Mutating a minibinder against dihydrofolate reductase

The target is dihydrofolate reductase from the Terrabacteria group.

Target sequence: MISMIWAMDESNLIGKDNKMPWHIKEDLIYYKNTTKNHNVLMGYNNYLSMCEYYKERPFPYFHTYVLTHNEINDSRVSRINKLEDALKIDDLFIVGGATVYKQFFPFADKLYISYIKGVHEGDTYIDFLNLNEFELESLKETELVKYTIYRRKK

Starting binder sequence: GLEGMSPEELEAEADRRLKELFERRPENSEAYSVLRGFDPAVEGVSEEEKEEGRRFLEFLDRVVDAKSAEEVLRLIAEF

Predicted complex (target, then binder):
């Protein structure tokens, strides 16, 4: 099963100047609770940022995969250089960034989308989202966030 | 935790103090962006600010793994 997880506002905005334009405690805790004990896949730039903040500490996942052609010398992760090899991984969450989300969207079985309430300014949007082939599996709404889970029909 | 509080009171106090930590620490926005799958620009972020983000991520990982409100309150007090 391939899952994808991200946050965006109601206009599909996900970023401004390579940062999230919001800081919401409940959404961060939701993300960590949802992804811990699962396999995750991330892009190379996301991996480098993780290294900057985690240093030598383990990443907070069951196993971490990095989609890249770059060489990686890090025992915490496994490199994947072909998308097709990632599709064989069971119980996988795609955790970003934007290019990796777009590459995996055709293959995703589940979408974990946090809709952040409020008006935001930014420069980076999800432009590939099409929910016609998905059905809403779960919805939980708070004052700040609408948490959705979509499952692909079939 | 605080003497004489019920489990429900301890949970509410832990949540209140966590909310205060998130609101008072703007450097946590960079750490938040990293976890949510962004490649935040590290330019213009001082090494001191990065270290605070590292401490925040370690703290948050422990909070998510905590088994009780008392443990969360202890983690907050130590942070």
């Amino acid at each position: 099963m391939i899952s994808m997880i991200w946050a965006m506002d109601e206009s599909n905005l996900i970023g401004k100047d390579n940062k999230m334009p919001w800081h919401i405690k409940e959404d961060l805790i939701y993300y960590k609770n949802t992804t811990k004990n699962h396999n995750v896949l991330m892009g190379y730039n996301n991996y480098l940022s993780m290294c900057e903040y985690y240093k030598e500490r383990p990443f907070p996942y069951f196993h971490t995969y990095v989609l890249t052609h770059n060489e990686i010398n890090d025992s915490r992760v496994s490199r994947i250089n072909k998308l097709e090899d990632a599709l064989k991984i069971d119980d996988l969450f795609i955790v970003g960034g934007a290019t990796v989300y777009k590459q995996f969207f055709p293959f995703a079985d589940k979408l974990y989308i946090s809709y952040i309430k409020g008006v935001h300014e930014g420069d980076t949007y999800i432009d590939f989202l099409n929910l016609n082939e998905f059905e809403l599996e779960s919805l939980k709404e708070t004052e700040l966030v609408k948490y959705t889970i979509y499952r692909r029909k079939k | 935790g605080l003497e004489g509080m019920s489990p429900e009171e301890l949970e509410a106090e832990a949540d209140r103090r966590l909310k205060e930590l998130f609101e008072r620490r703007p450097e946590n926005s960079e750490a938040y962006s990293v976890l949510r799958g962004f490649d935040p620009a590290v330019e213009g972020v001082s090494e001191e600010e990065k270290e605070e983000g590292r401490r925040f991520l370690e703290f948050l990982d422990r909070v998510v793994d905590a088994k009780s409100a008392e443990e969360v309150l202890r983690l907050i007090a130590e942070f």

All structures and effects on binding here are model predictions, with nothing measured in the lab.

The first candidate, Y32L/G37R, ranks level with the starting binder, which remains the parent sequence. Leucine at binder position 32 still meets the target's H23 and L28 but gives up M20, W22 and a hydrogen bond to D27. The new arginine, in the loop after helix 2, hydrogen-bonds to the backbone of target N18, so a gain may be offsetting a loss.

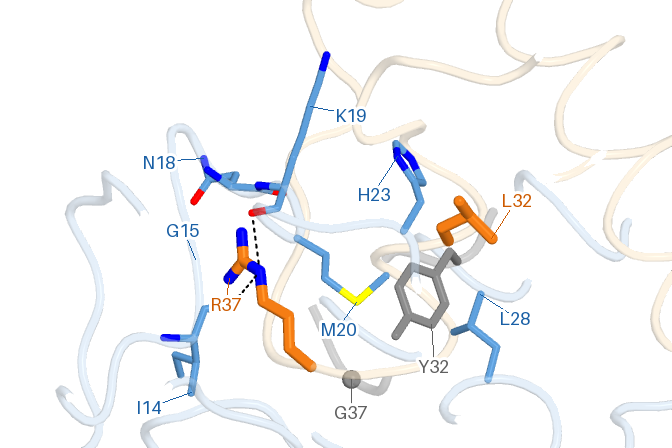
Y32L and G37R near target N18, M20, H23 and L28, with old side chains gray, new ones orange and target residues blue. Here and below, any dashes link polar atoms that lie close in one sampled model; only those that persist from model to model count as bonds in the text.

F22L/G37R also leaves the ranking essentially unchanged. In helix 1, the leucine trades the target's H23 and L28 for I29 while staying beside K25, and the arginine now rests against target M20. Neither mutation is kept.

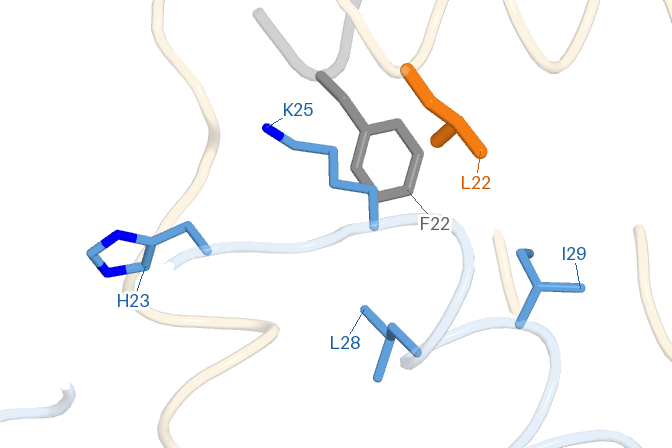
F22L with target H23, K25, L28 and I29.

F38S/D61E ranks far higher and becomes the parent sequence. The loop phenylalanine lay against the target's I14, G15 and M20, whereas serine only grazes M20 and N46. In helix 3, glutamate keeps the salt bridge to target R57 but lets go of K32 and Y54, and binder E11 picks up target K25. Both mutated sites lose contacts, so these hardly explain the gain. Removing a bulky ring may let the loop settle more comfortably, but neither mutation is tested alone.

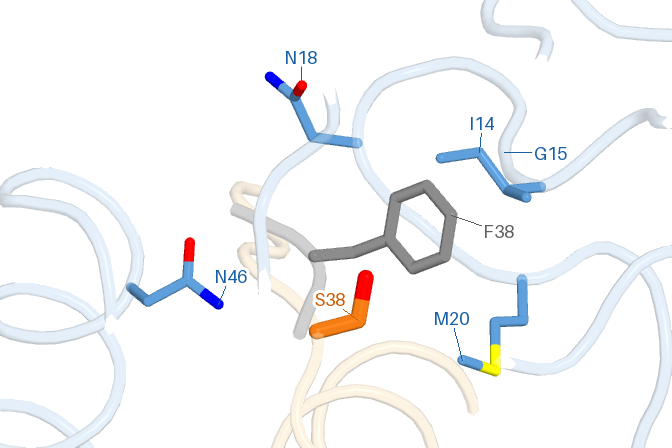
F38S with target I14, G15, M20 and N46.

E27F/D39E underperforms the new parent in silico. Binder position 27 only brushes target Y53 either way, so the phenylalanine finds little to bury itself against. The longer acid at loop position 39 keeps the target's N45 and N46 and reaches G97, possibly pushing its charge into an unsuitable spot.

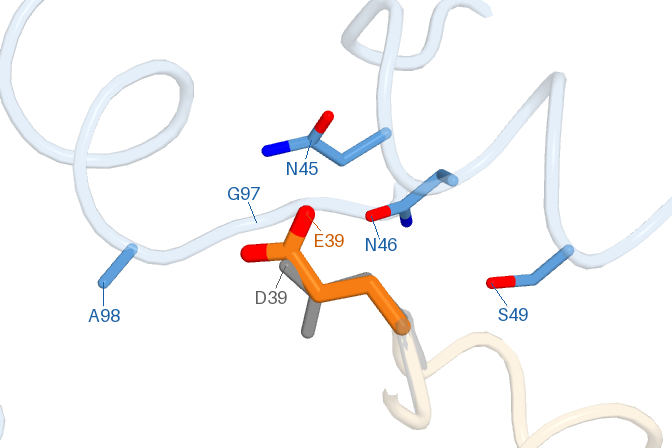
D39E with target N45, N46, S49 and G97.

With R54N/E61D, the candidate ranks far lower. Binder R54, in helix 3, lies along the target's E52, Y53 and K55, holding E52 by a salt bridge and a backbone hydrogen bond. The short, neutral asparagine loses E52 and bonds to target R57 instead. Aspartate at 61 recovers target K32 and Y54, yet the pair still falls well short.

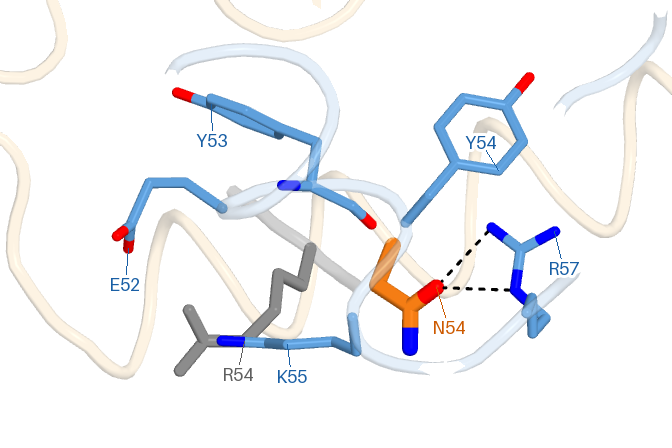
R54N with target E52, Y53, K55 and R57.

R36L/R54N likewise underperforms by a wide margin. Binder R36 reaches from helix 2 into a pocket lined by the target's M20, L28 and Y31, forming a salt bridge with D27 and a hydrogen bond with S114. Leucine preserves the greasy contacts but can make neither polar one. N54 again loses target E52, so either missing arginine could account for the drop.

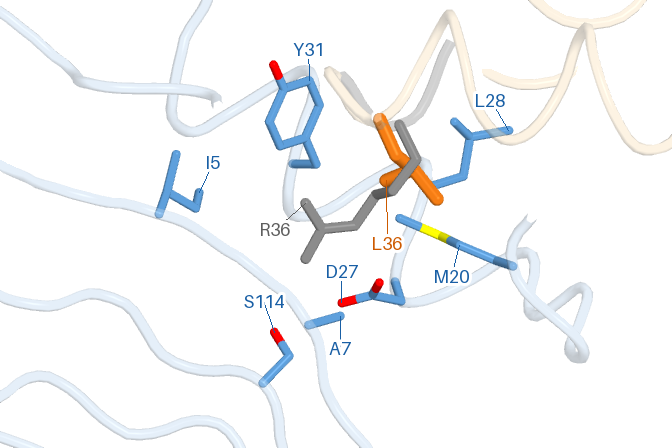
R36L with target M20, D27, L28, Y31 and S114.

F22H/R54F ranks far below the parent sequence. The model cannot place this binder reliably, so there are no new contacts to read. The mutations make the ring beside target H23 more polar and remove the charge that paired with target E52.

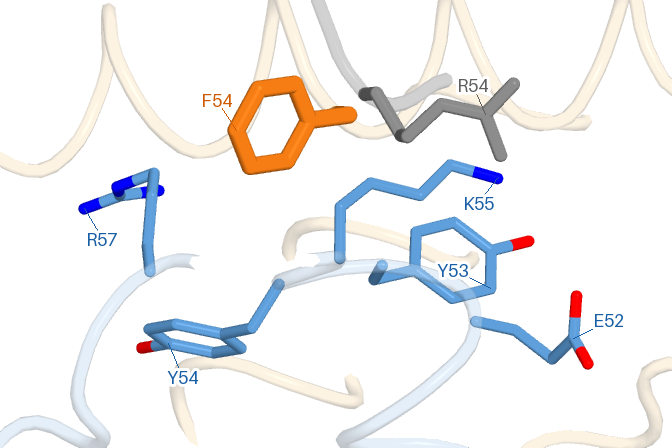
R54F with target E52, Y53, K55 and R57.

E11K/L35Q also ranks much lower. Lysine in helix 1 ends the salt bridge with target K25 and puts a like charge in its place. In helix 2, glutamine keeps the leucine's contact with target L28 and adds hydrogen bonds to Y31 and K32. These may not repay the cost of burying a polar amide at a hydrophobic site.

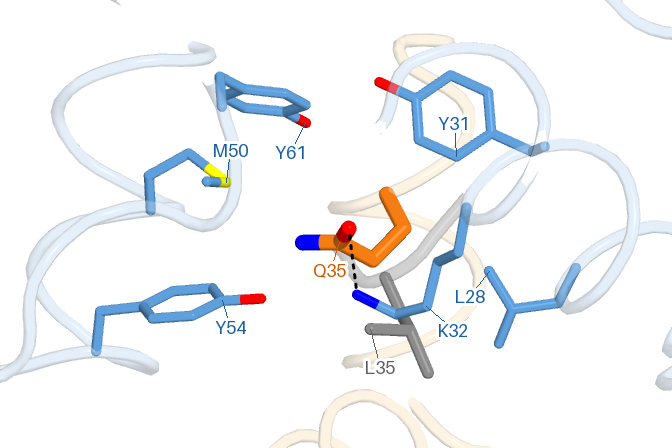
L35Q with target L28, Y31 and K32.

At the same positions, E11S/L35F ties with the parent and is not adopted. Serine also loses target K25, suggesting that this salt bridge is dispensable. Phenylalanine sits against the target's L28 and K32, consistent with position 35 accepting a larger side chain if it stays hydrophobic.

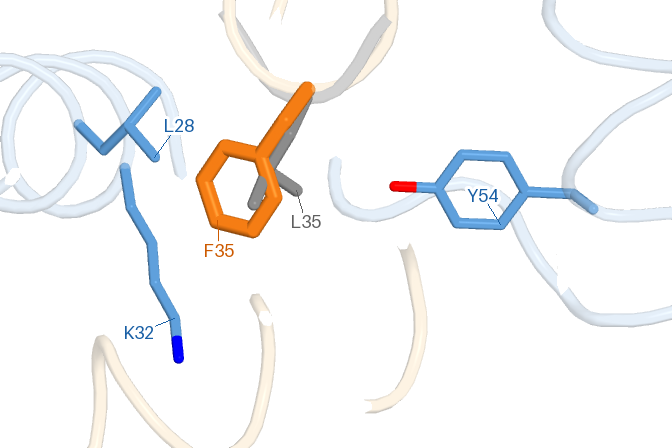
L35F with target L28, K32 and Y54.

Y32K/R36L underperforms heavily, and no dependable binding arrangement emerges. In the parent, binder Y32 nestles among the target's M20, W22, H23, I24 and L28 and hydrogen-bonds to the I24 backbone. Putting a charge in that largely nonpolar niche while removing the partner of target D27 probably undermines two neighboring anchors.

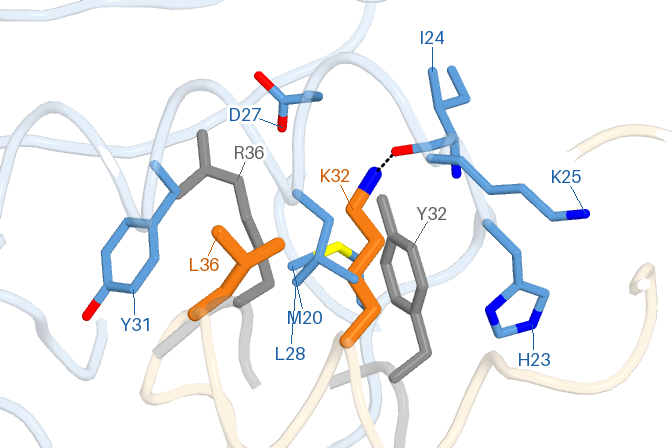
Y32K and R36L with target M20, H23, I24, D27 and L28.

For D15M/F22N, the ranking is far lower. Binder D15 was only marginally near target K25, and methionine finds no lasting partner. Asparagine replaces the ring's contact with target H23 by hydrogen bonds to the backbone of H23, I24 and K25, but the binder moves to a different orientation. Both polar replacements at 22 have come in poor candidates, hinting that hydrophobic bulk suits this site.

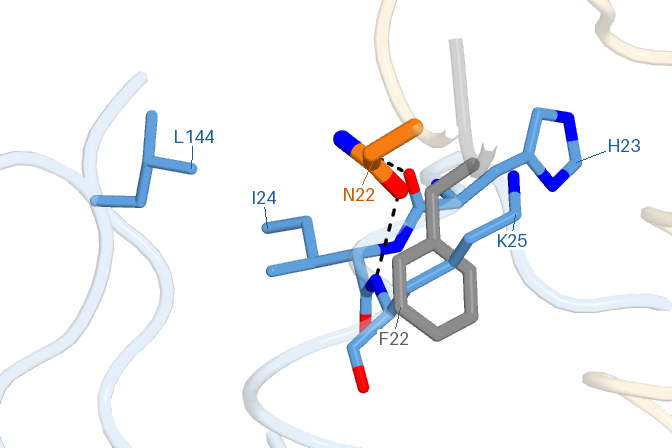
F22N with target H23, I24 and K25, with the old binder superposed on the new pose.

Y32L/D65V falls far down the ranking. Leucine loses the target's W22 and I24, including the backbone hydrogen bond, and valine in helix 3 drops the salt bridge to target K32. Y32L was tolerated alongside G37R in the starting binder, so the penalty may come from D65V, the changed background or the absence of that arginine.

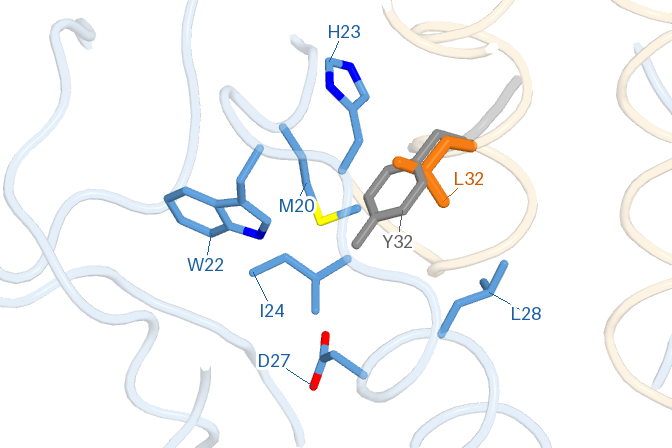
Y32L with target M20, W22, H23, I24 and L28.

E11W/G53W underperforms the parent by a long way. The tryptophans lean on the target's K25 and Y53, respectively, while the binder's E30 and A31 lose Y53 and its R54 sits less snugly against target E52. Since serine was tolerated at 11, crowding seems a likelier cause than the lost salt bridge to K25.

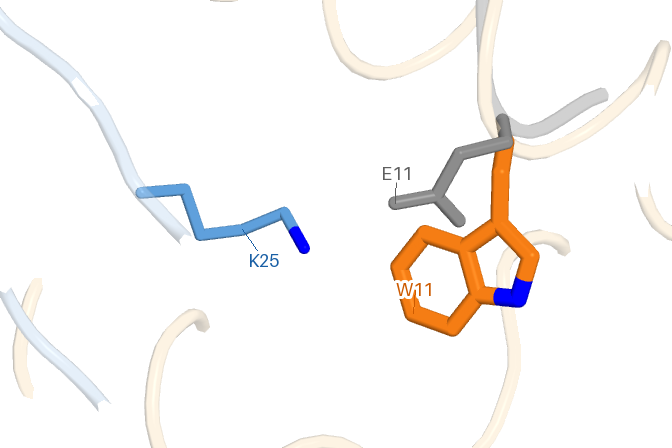
E11W with target K25.

E30L/D39A outperforms the parent in silico and replaces it. In helix 2, leucine gives up glutamate's hydrogen bond to target Y53 and lies against target K19, whose long side chain offers a nonpolar surface. Alanine in the loop leaves the target's N45 and N46, and its backbone hydrogen-bonds to S49. Shedding the acid may let the loop fit better, which agrees with the earlier drop when D39E was present, though the credit cannot be divided.

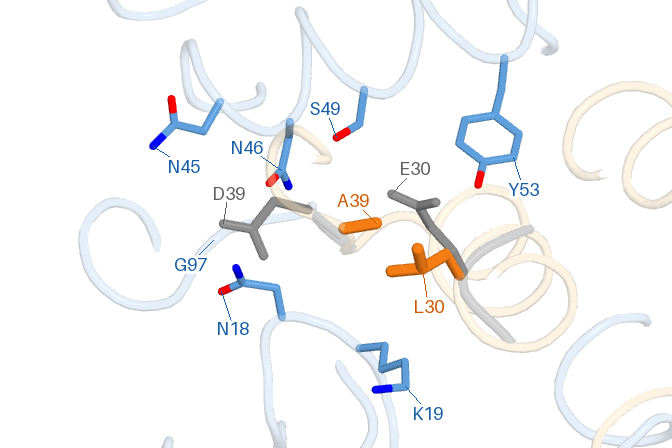
E30L and D39A with target K19, N45, N46, S49 and Y53.

F22Y/S38A ranks about the same as this parent, which stays in place. Tyrosine meets target H23 as phenylalanine did, and alanine, like serine, only skims the target's M20 and N46. A ring at 22 and a small residue at 38 appear to serve with or without a hydroxyl.

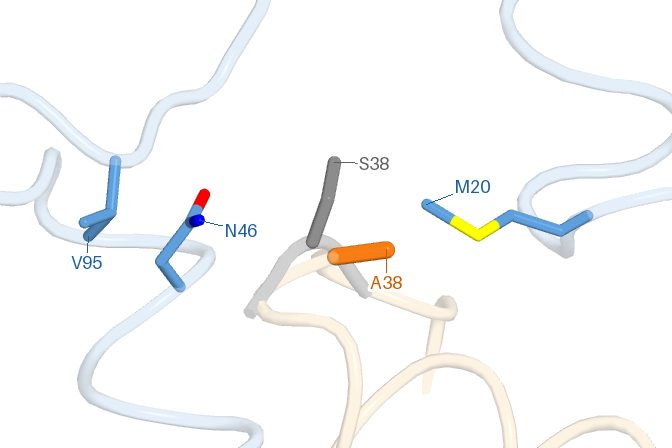
S38A with target M20, N46 and V95.

A41W/E61D ranks far lower. In the loop, tryptophan spreads over the target's L48, S49 and E52, but the backbone hydrogen bond that alanine made with N45 disappears. Aspartate again adds target K32 and Y54 without a net benefit. The bulky ring may displace the loop, although both candidates reverting to D61 fare badly, so that mutation is also suspect.

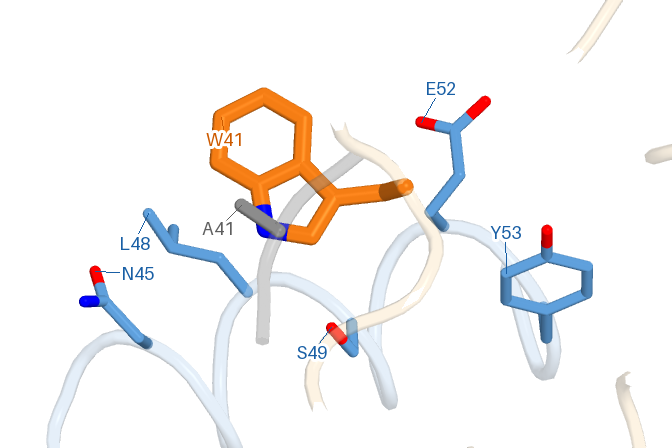
A41W with target N45, L48, S49 and E52.

R36M/R54F underperforms as well. Methionine occupies the same target pocket of M20, D27, L28 and Y31, but without the salt bridge or the hydrogen bond to S114. Phenylalanine settles against the target's Y53, Y54 and R57 and abandons E52. Filling these sites with nonpolar atoms apparently does not make up for losing the paired charges.

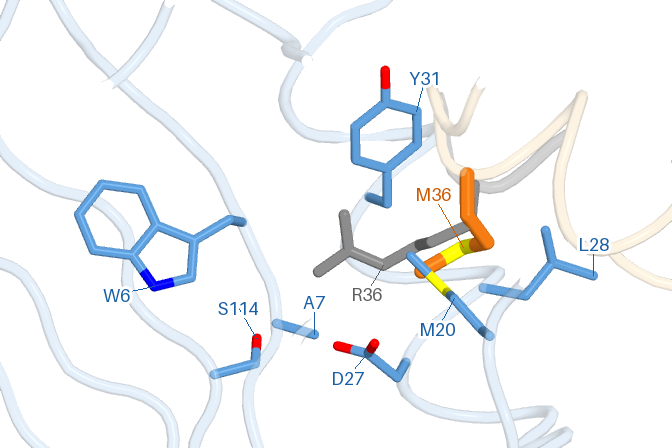
R36M with target M20, D27, Y31 and S114.

The best design overall is F38S/D61E/E30L/D39A, which ranks far higher than the starting binder and has a confidently predicted interface.

Final binder sequence: GLEGMSPEELEAEADRRLKELFERRPENSLAYSVLRGSAPAVEGVSEEEKEEGRRFLEFLERVVDAKSAEEVLRLIAEF

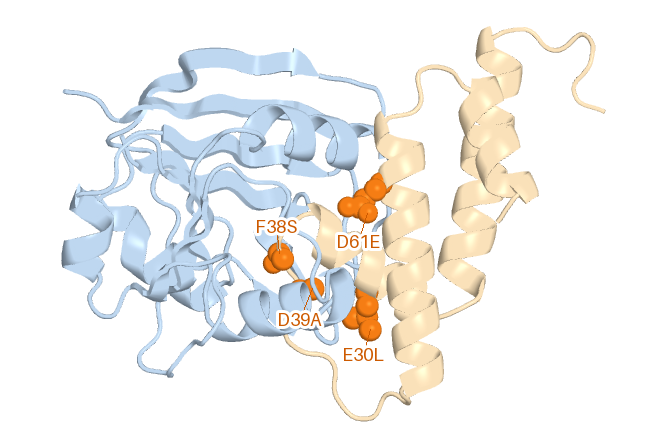
The final complex, with the target pale blue, the binder pale orange and side chains that differ from the start shown as orange spheres.

The predictions favor a binder that holds this target with two arginines: R36 in the pocket at target D27 and S114, and R54 across target E52 and Y53. Every candidate lacking either ranks lower, although each carries two mutations. Around R36, they favor hydrophobic side chains on helix 2: tyrosine at 32 in the target's M20 to L28 niche (leucine passes in one pairing), leucine or phenylalanine at 35 against target L28, and leucine at 30 beside target K19. Binder position 22 fares best with phenylalanine, tyrosine or leucine.

In the loop, the predictions favor small residues at 38, 39 and 41, with the binder's backbone bonding to the target's N45, N46 and S49. On helix 3, they favor acids facing the target's basic residues, E61 toward R57 and D65 toward K32. They disfavor polar replacements at binder positions 22, 32 and 35, a longer acid at 39, and tryptophans added around the rim, even where those changes create new contacts.